# A nanobody against an IS402-like domain

The target was a bacterial insertion element IS402-like domain-containing protein, possibly represented here by a single domain.

Target sequence: MTRKAYDTDLTDQEWAHLESYFSKHRTYKWSKRELVNATLYITKTGCQWRMLPHDFPPYPTVWSFFRRAKESGLWDTILTELVKKSD

Starting nanobody (VHH): QVQLQESGGGLVQAGGSLRLSCAASGQTSSIFLMGWFRQAPGKEREFVALITSNLGTTYYADSVQGRFTISRDNAETTVYLQMNSLKPEDTAVYYCAAKDRNSTKRIFDLDYWGQGTQVTVSS

Backbone model:
């Protein structure tokens, strides 16, 4: 079953710009694109992590992804790429 | 709906500091993202820094990381950019920008823009 589309979901073009920044050596249990989508959803809506819709990856997983991505600089890179497009 | 007014620009020597302010007025309750962009003559406008109102998370372009700090007041109506260790390459018009939660544009296609404040860093 296809999940509901949110206006914060990455487009295919946006994902294509981001895909190469993710490690190819790591096997992810959850879609990298979906982890980003969930983080963008929270960024826009301001909902508490526990209120993340259940059609995204589990919120503890998304929270862990965001913290690691922010620590490593990955998230700043993601935001920079998305902002370049909106210029 | 929302007006943004920058202030604090000016002329400063390399190695110096400036603090920019951006005051938001109007219907600001739906603003969830504010930040700074800059444009040097003959160049494309580039991202400098952003801050989210909900997560309080700050984001910086690589070129300013560690030198610039974005912050906001408790009422979230004013956003600041503390610019330290300024370089001639930082010379540009600095624009404040904001994103409305109710916008139909893409999430990082900002909705409101200030008129800009000039920052000039002499060598």
């Amino acid at each position: 079953m296809t999940r509901k589309a949110y206006d914060t979901d990455l487009t295919d073009q946006e994902w294509a710009h981001l895909e190469s920044y993710f490690s190819k050596h790591r096997t992810y249990k959850w879609s990298k694109r979906e982890l980003v989508n969930a983080t963008l959803y929270i960024t826009k809506t301001g909902c508490q992590w526990r209120m993340l819709p259940h059609d995204f990856p589990p919120y503890p997983t998304v929270w862990s992804f965001f913290r690691r991505a922010k620590e490593s600089g990955l998230w700043d890179t993601i935001l920079t790429e998305l902002v370049k497009k909106s210029d | 709906q929302v007006q943004l007014q920058e202030s604090g620009g000016g002329l400063v020597q390399a190695g110096g500091s400036l603090r920019l302010s951006c005051a938001a007025s109007g219907q600001t309750s739906s603003i969830f993202l504010m930040g700074w962009f800059r444009q040097a003559p003959g160049k494309e406008r580039e991202f400098v820094a952003l801050i989210t109102s909900n997560l309080g998370t700050t984001y910086y372009a690589d070129s300013v990381q560690g030198r610039f700090t974005i912050s906001r007041d408790n009422a979230e109506t004013t956003v600041y950019l503390q610019m330290n260790s300024l370089k001639p390459e930082d010379t540009a018009v600095y624009y404040c920008a904001a994103k409305d939660r109710n916008s139909t544009k893409r999430i990082f296609d900002l909705d409101y823009w200030g008129q800009g404040t000039q920052v000039t860093v002499s060598s």

The site was largely helical, spanning target residues L40 to T45 and F66 to V83, with loop residues around D7 to T11 and G46 at its edges. Both chains are numbered sequentially, without an antibody numbering scheme. All structures and binding effects described here were computed, not measured. Each design was made from, and compared with, the best one so far, called the incumbent.

## Y59->D + F108->V

The binder's Y59, in CDR2, lay against target K70, W75, D76 and L79 and hydrogen-bonded to W75. Its F108, in CDR3, covered target L40, L79, L82 and V83. The double mutant came out far behind in the prediction, with no reliable placement on the target. Both mutations removed an aromatic ring from a largely hydrophobic surface, but their effects could not be separated.

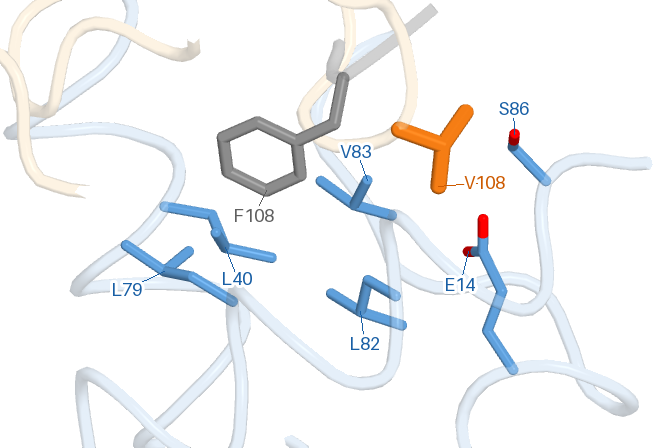
F108->V near target L40, L79, L82 and V83, with the old side chain gray, the new one orange and target residues blue. Each close-up shows one of several predicted models, with close polar atoms joined by dashes; only those that persist from model to model count as bonds in the text.

## D109->G

The binder's D109, in CDR3, only grazed target S86. With glycine there, the design was much less likely to bind, by the model, and its position was uncertain. So slight a contact does not explain this. Glycine may have loosened the loop next to F108.

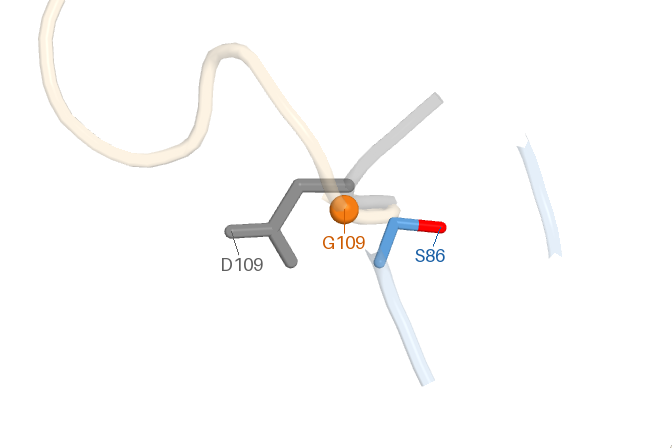
D109->G near target S86, with the variant laid onto the earlier design's pose.

## Y59->R

Arginine alone replaced the binder's Y59, the ring resting on target K70, W75, D76 and L79. The prediction put this design behind the incumbent and gave it no dependable binding mode. Although arginine could in principle pair with D76, its charge probably suited W75 and L79 poorly.

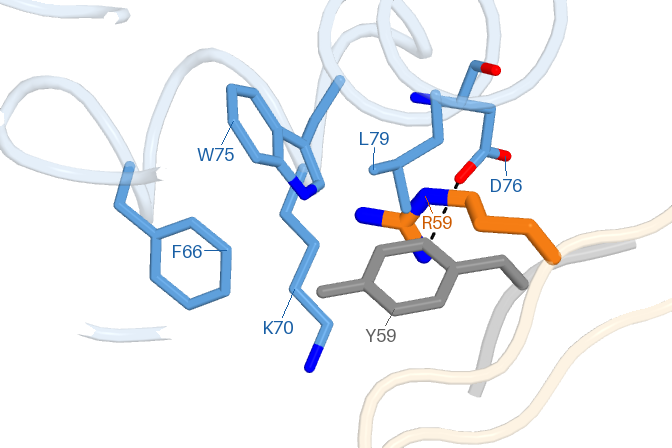
Y59->R beside target K70, W75, D76 and L79.

## S103->R + R106->H

In the binder's CDR3, S103 brushed target K44, while R106 hydrogen-bonded to the backbone of target D7 and D9 and formed a salt bridge with E14. Modelled binding became far less likely, and no convincing complex emerged. Histidine lacks arginine's reach and dependable charge, and R103 may have been repelled by K44. Either could have contributed.

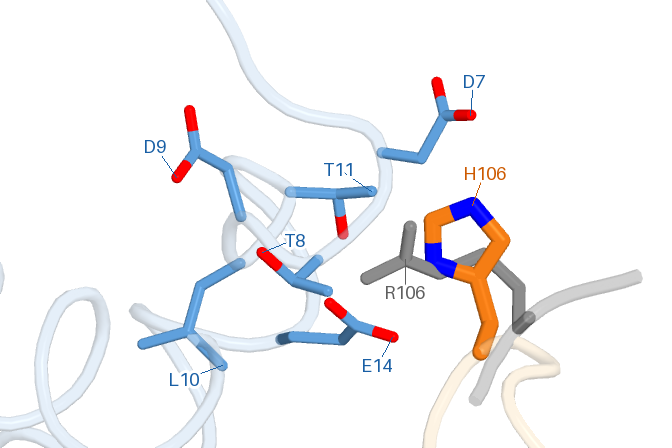
R106->H beside target D7, D9 and E14.

## Y59->W

This mutation put a larger ring in place of the binder's Y59, which touched target K70, W75, D76 and L79. The design finished level with the incumbent in the prediction and was not kept. W59 met target T43, W75 and L79 without the hydrogen bond to W75, suggesting that nonpolar contact mattered more than that bond.

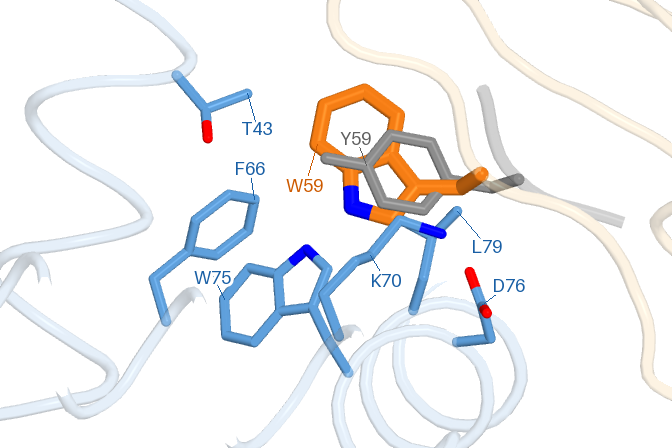
Y59->W among target T43, K70, W75, D76 and L79.

## Y59->M

Methionine, flexible and nonpolar, was next to replace the binder's Y59 over target K70, W75, D76 and L79. By the model, binding was about as likely as before, and tyrosine stayed. M59 retained only the contact with L79, so covering that leucine was plausibly the position's main job.

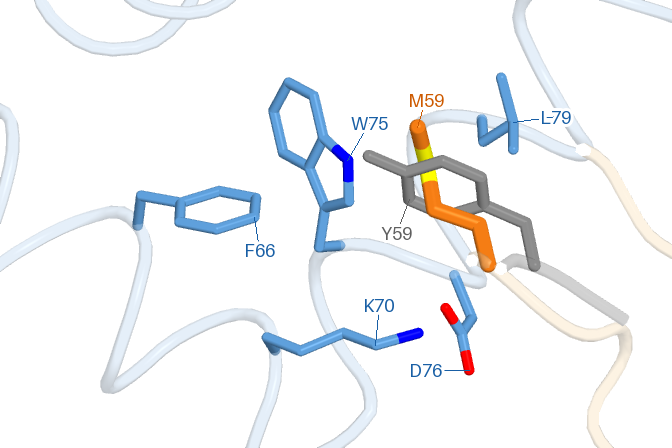
Y59->M with target K70, W75, D76 and L79.

## R106->Q

Here the binder's R106, which held target D7, D9 and E14, was mutated alone. The design fell far behind in the prediction and could not be placed with confidence. Glutamine can donate hydrogen bonds, but it is shorter and neutral. This acidic corner apparently needed arginine's length, its charge or both.

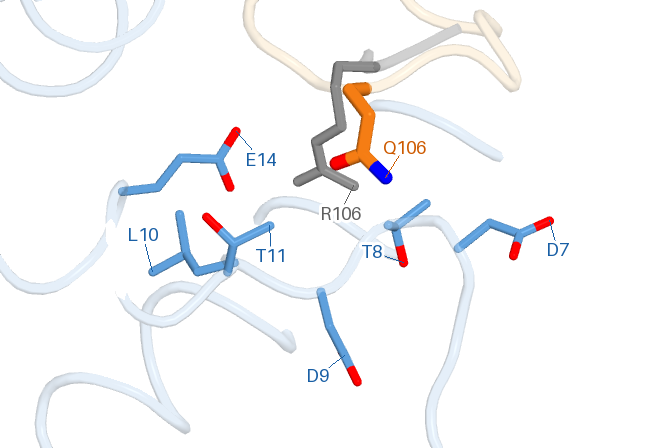
R106->Q facing target D7, D9 and E14.

## L50->T

The binder's L50, in CDR2, made only glancing contact with target L79 and V83. Threonine left the design much less likely to bind, by the model, with no settled orientation. The light contacts hardly account for this. Leucine may have supported neighbouring binder side chains or kept water from the hydrophobic patch.

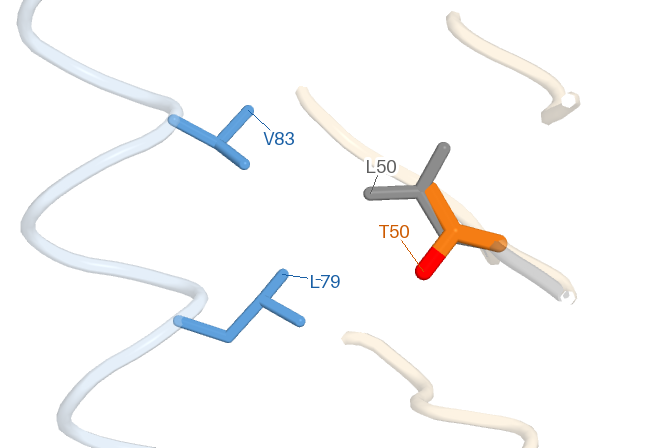
L50->T near target L79 and V83, with the variant superimposed on the earlier design's pose.

## I107->L

The binder's I107, in CDR3, skimmed target T8, L40 and K44. Exchanging it for its isomer made no appreciable difference in the prediction, and isoleucine remained. L107 sat more firmly against L40 and K44, but the position seemed to accept either nonpolar shape.

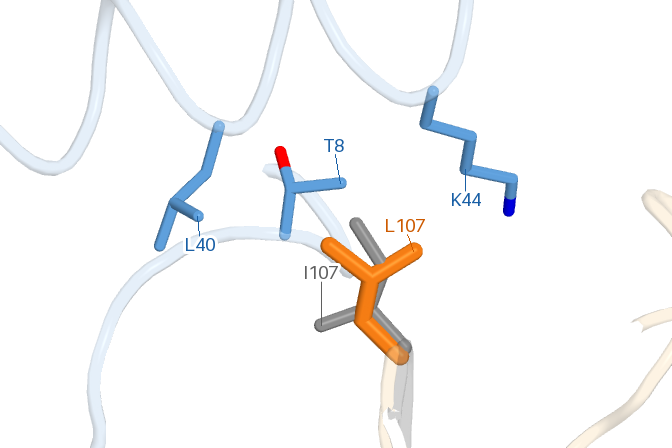
I107->L near target T8, L40 and K44.

## L110->P

The binder's L110, also in CDR3, had no persistent contact with the target. The proline design came out behind in the prediction, without a trustworthy pose. Lost contacts cannot explain that. Proline restricts the backbone and may have distorted the loop carrying R106 and F108.

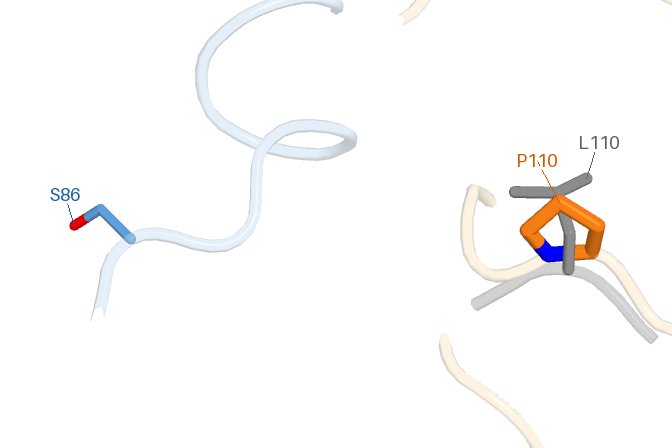
L110->P shown with target S86.

## T57->W

The binder's T57, in CDR2, rested against target F66 and K70. With tryptophan there, the design was more likely to bind, by the model, and became the incumbent. W57 kept F66, left K70 and reached target I42 and W49, probably covering a hydrophobic patch that threonine was too small to span. Nearby, binder L55 took over from N54 against target G46, and binder Y60 gained a backbone hydrogen bond to target D76.

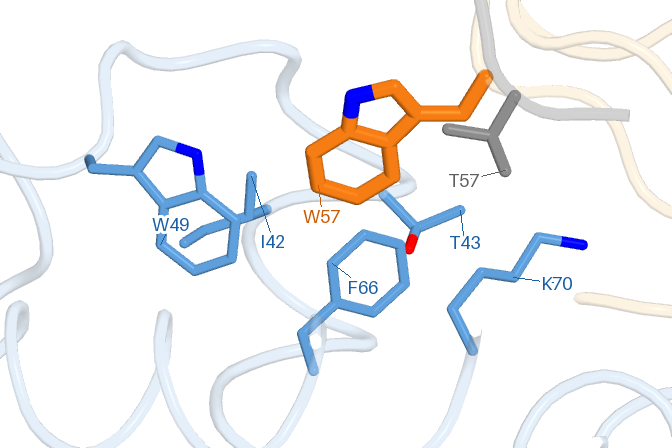
T57->W among target I42, W49, F66 and K70.

## Y59->Q

In the W57 incumbent, the binder's Y59 lay on target W75 and L79. Glutamine put the design far behind in the prediction, and no well-defined complex was found. Glutamine is close to the tolerated methionine in size, so its polarity was the likelier problem.

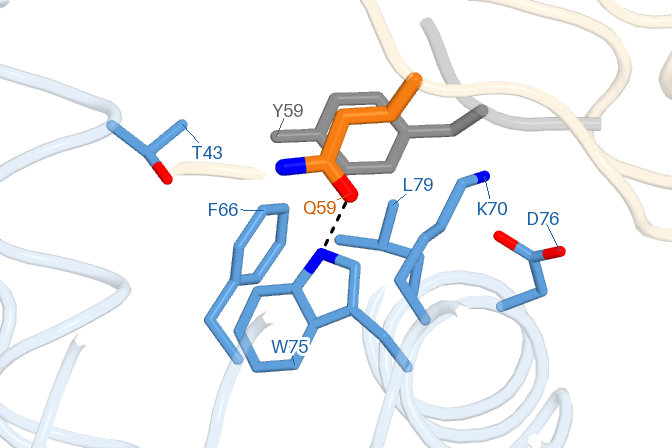
Y59->Q beside target W75 and L79.

## R101->Y + D109->K

In CDR3, the binder's R101 hydrogen-bonded to the backbone of target K44, while D109 now had no lasting target contact. The pair came out ahead in the prediction, and both mutations were carried forward. Y101 kept a backbone hydrogen bond to K44 and also leaned against that residue, while K109 touched target S86. Removing a positive charge near K44 could have helped, as could reversing the charge near the target's acidic C-terminus, but this design could not distinguish the two.

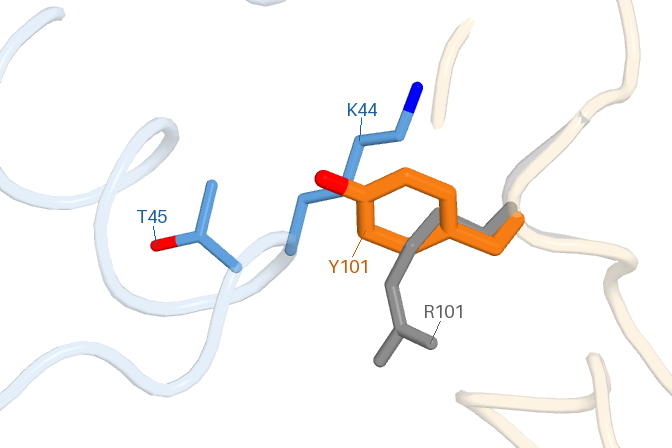
R101->Y beside target K44 and T45.

## L50->P + Y59->T

The binder's L50 and Y59 both touched target L79, and Y59 also met W75. This design was far less likely to bind, by the model, although it still had a defined pose. P50 stayed on L79, while T59 touched D76 and L79 but not W75. Binder N54, W57 and I107 gained contacts, but binder F47 lost target L79, L55 lost G46 and W57 lost I42. Shrinking both side chains, with proline possibly straining the backbone, seemed to have unsettled the hydrophobic interface.

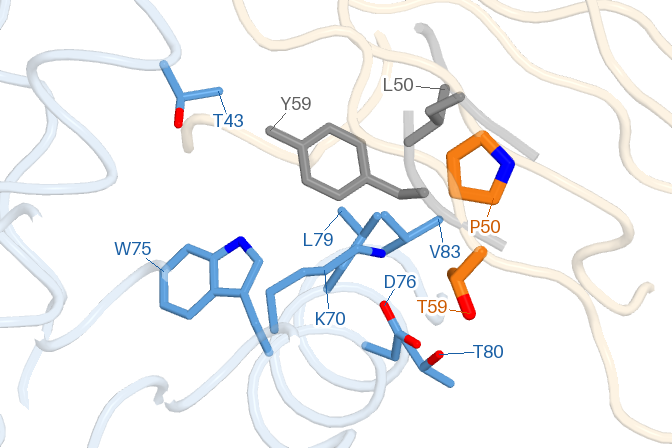
L50->P + Y59->T near target W75, D76, L79 and V83.

## L50->E

Glutamate replaced the binder's L50 where it met target L79. The prediction placed the design well behind the incumbent by a large margin and left its position unresolved. Burying a charge beside leucine is costly, and every replacement tried here was consistent with a need for nonpolar bulk.

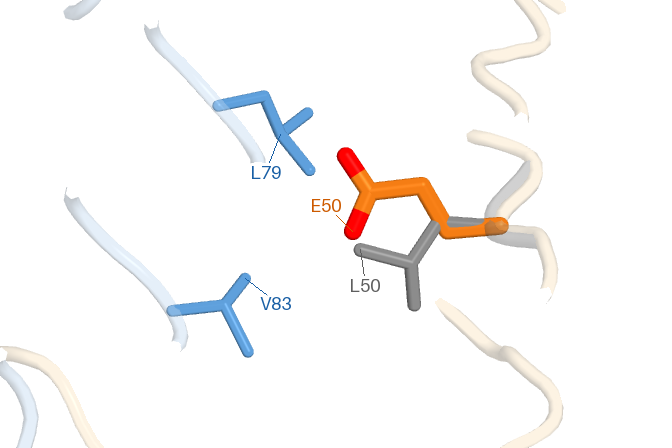
L50->E near target L79 and V83, with the variant overlaid on the earlier design's pose.

## T52->N

The binder's T52, in CDR2, was only just in contact with target T43. Asparagine moved the design far ahead in the prediction, making it the new incumbent. N52 hydrogen-bonded to the backbone of T43, which its longer side chain presumably reached more easily. Binder L55 also gained target I42, and binder I107 settled against T43 and K44, suggesting that the bond helped seat both loops.

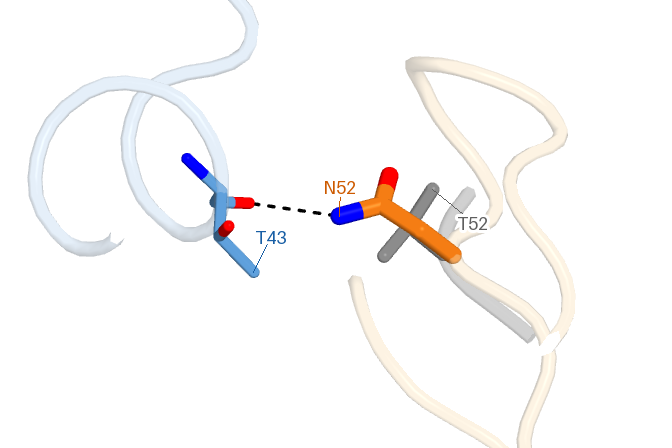
T52->N next to target T43.

## Y101->R + I107->L

The binder's Y101 touched and hydrogen-bonded to target K44, and I107 lay against T43 and K44. The double mutant was about as likely to bind as the incumbent, by the model, and was not adopted. R101 still touched K44 and bonded to its backbone, while L107 added target L40. Both replacements apparently did much the same work as the residues they displaced.

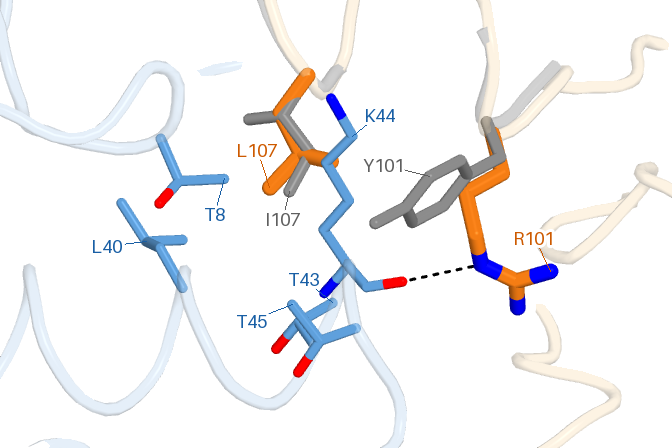
Y101->R + I107->L near target L40, T43 and K44.

## Y101->R

This mutation alone restored arginine in place of the binder's Y101, next to target K44. The prediction was essentially unchanged, so tyrosine stayed. R101 again touched K44 and bonded to its backbone, and binder F32 gained target T43. The earlier gain from R101->Y + D109->K may therefore have owed more to K109, although N52 had since altered the setting.

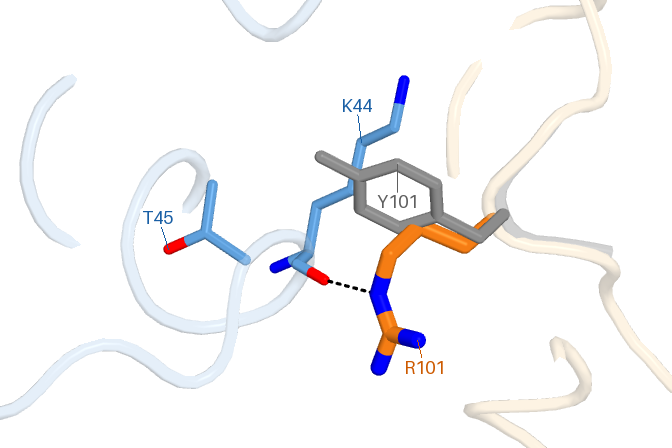
Y101->R beside target K44 and T45.

## The best design

The overall best carried T52->N + T57->W + R101->Y + D109->K. It came out far ahead of the starting nanobody in the prediction, with a confidently modelled interface.

Final sequence: QVQLQESGGGLVQAGGSLRLSCAASGQTSSIFLMGWFRQAPGKEREFVALINSNLGWTYYADSVQGRFTISRDNAETTVYLQMNSLKPEDTAVYYCAAKDYNSTKRIFKLDYWGQGTQVTVSS

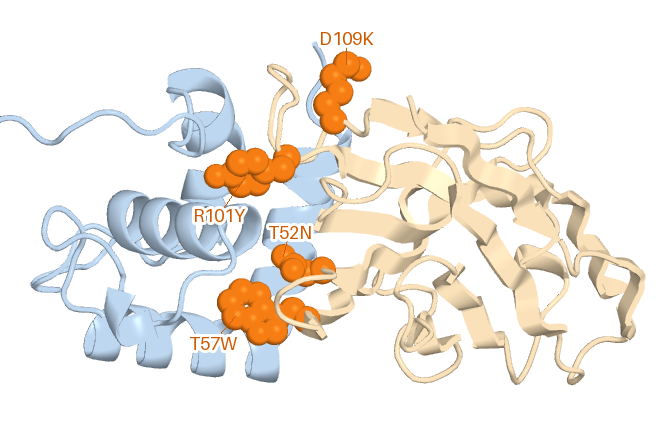
The final complex, with the target pale blue, the binder pale orange and side chains that differ from the start as orange spheres.

## What the target wants from a binder

The predictions favored broad nonpolar cover of the target's helices. Binder F108 lay over L40, L79, L82 and V83, though it was never mutated alone, and framework F37 and F47 extended that cover. Around target L79, the model preferred leucine at binder position 50 and a large hydrophobic residue at 59, whether tyrosine, tryptophan or methionine. Tryptophan at 57 suited target I42, W49 and F66.

The favored polar anchors were binder N52 on the backbone of target T43, and binder R106 on target D7, D9 and E14. Binder position 101 accepted tyrosine or arginine, and 107 accepted isoleucine or leucine. Lysine at 109 was plausibly helpful but was never tested alone.

The predictions argued against charged or small polar residues at binder position 50, charged or amide side chains at 59, and the loss of R106. They also disfavored glycine at 109 and proline at 110, where residues that scarcely touched the target may have shaped the loop that did.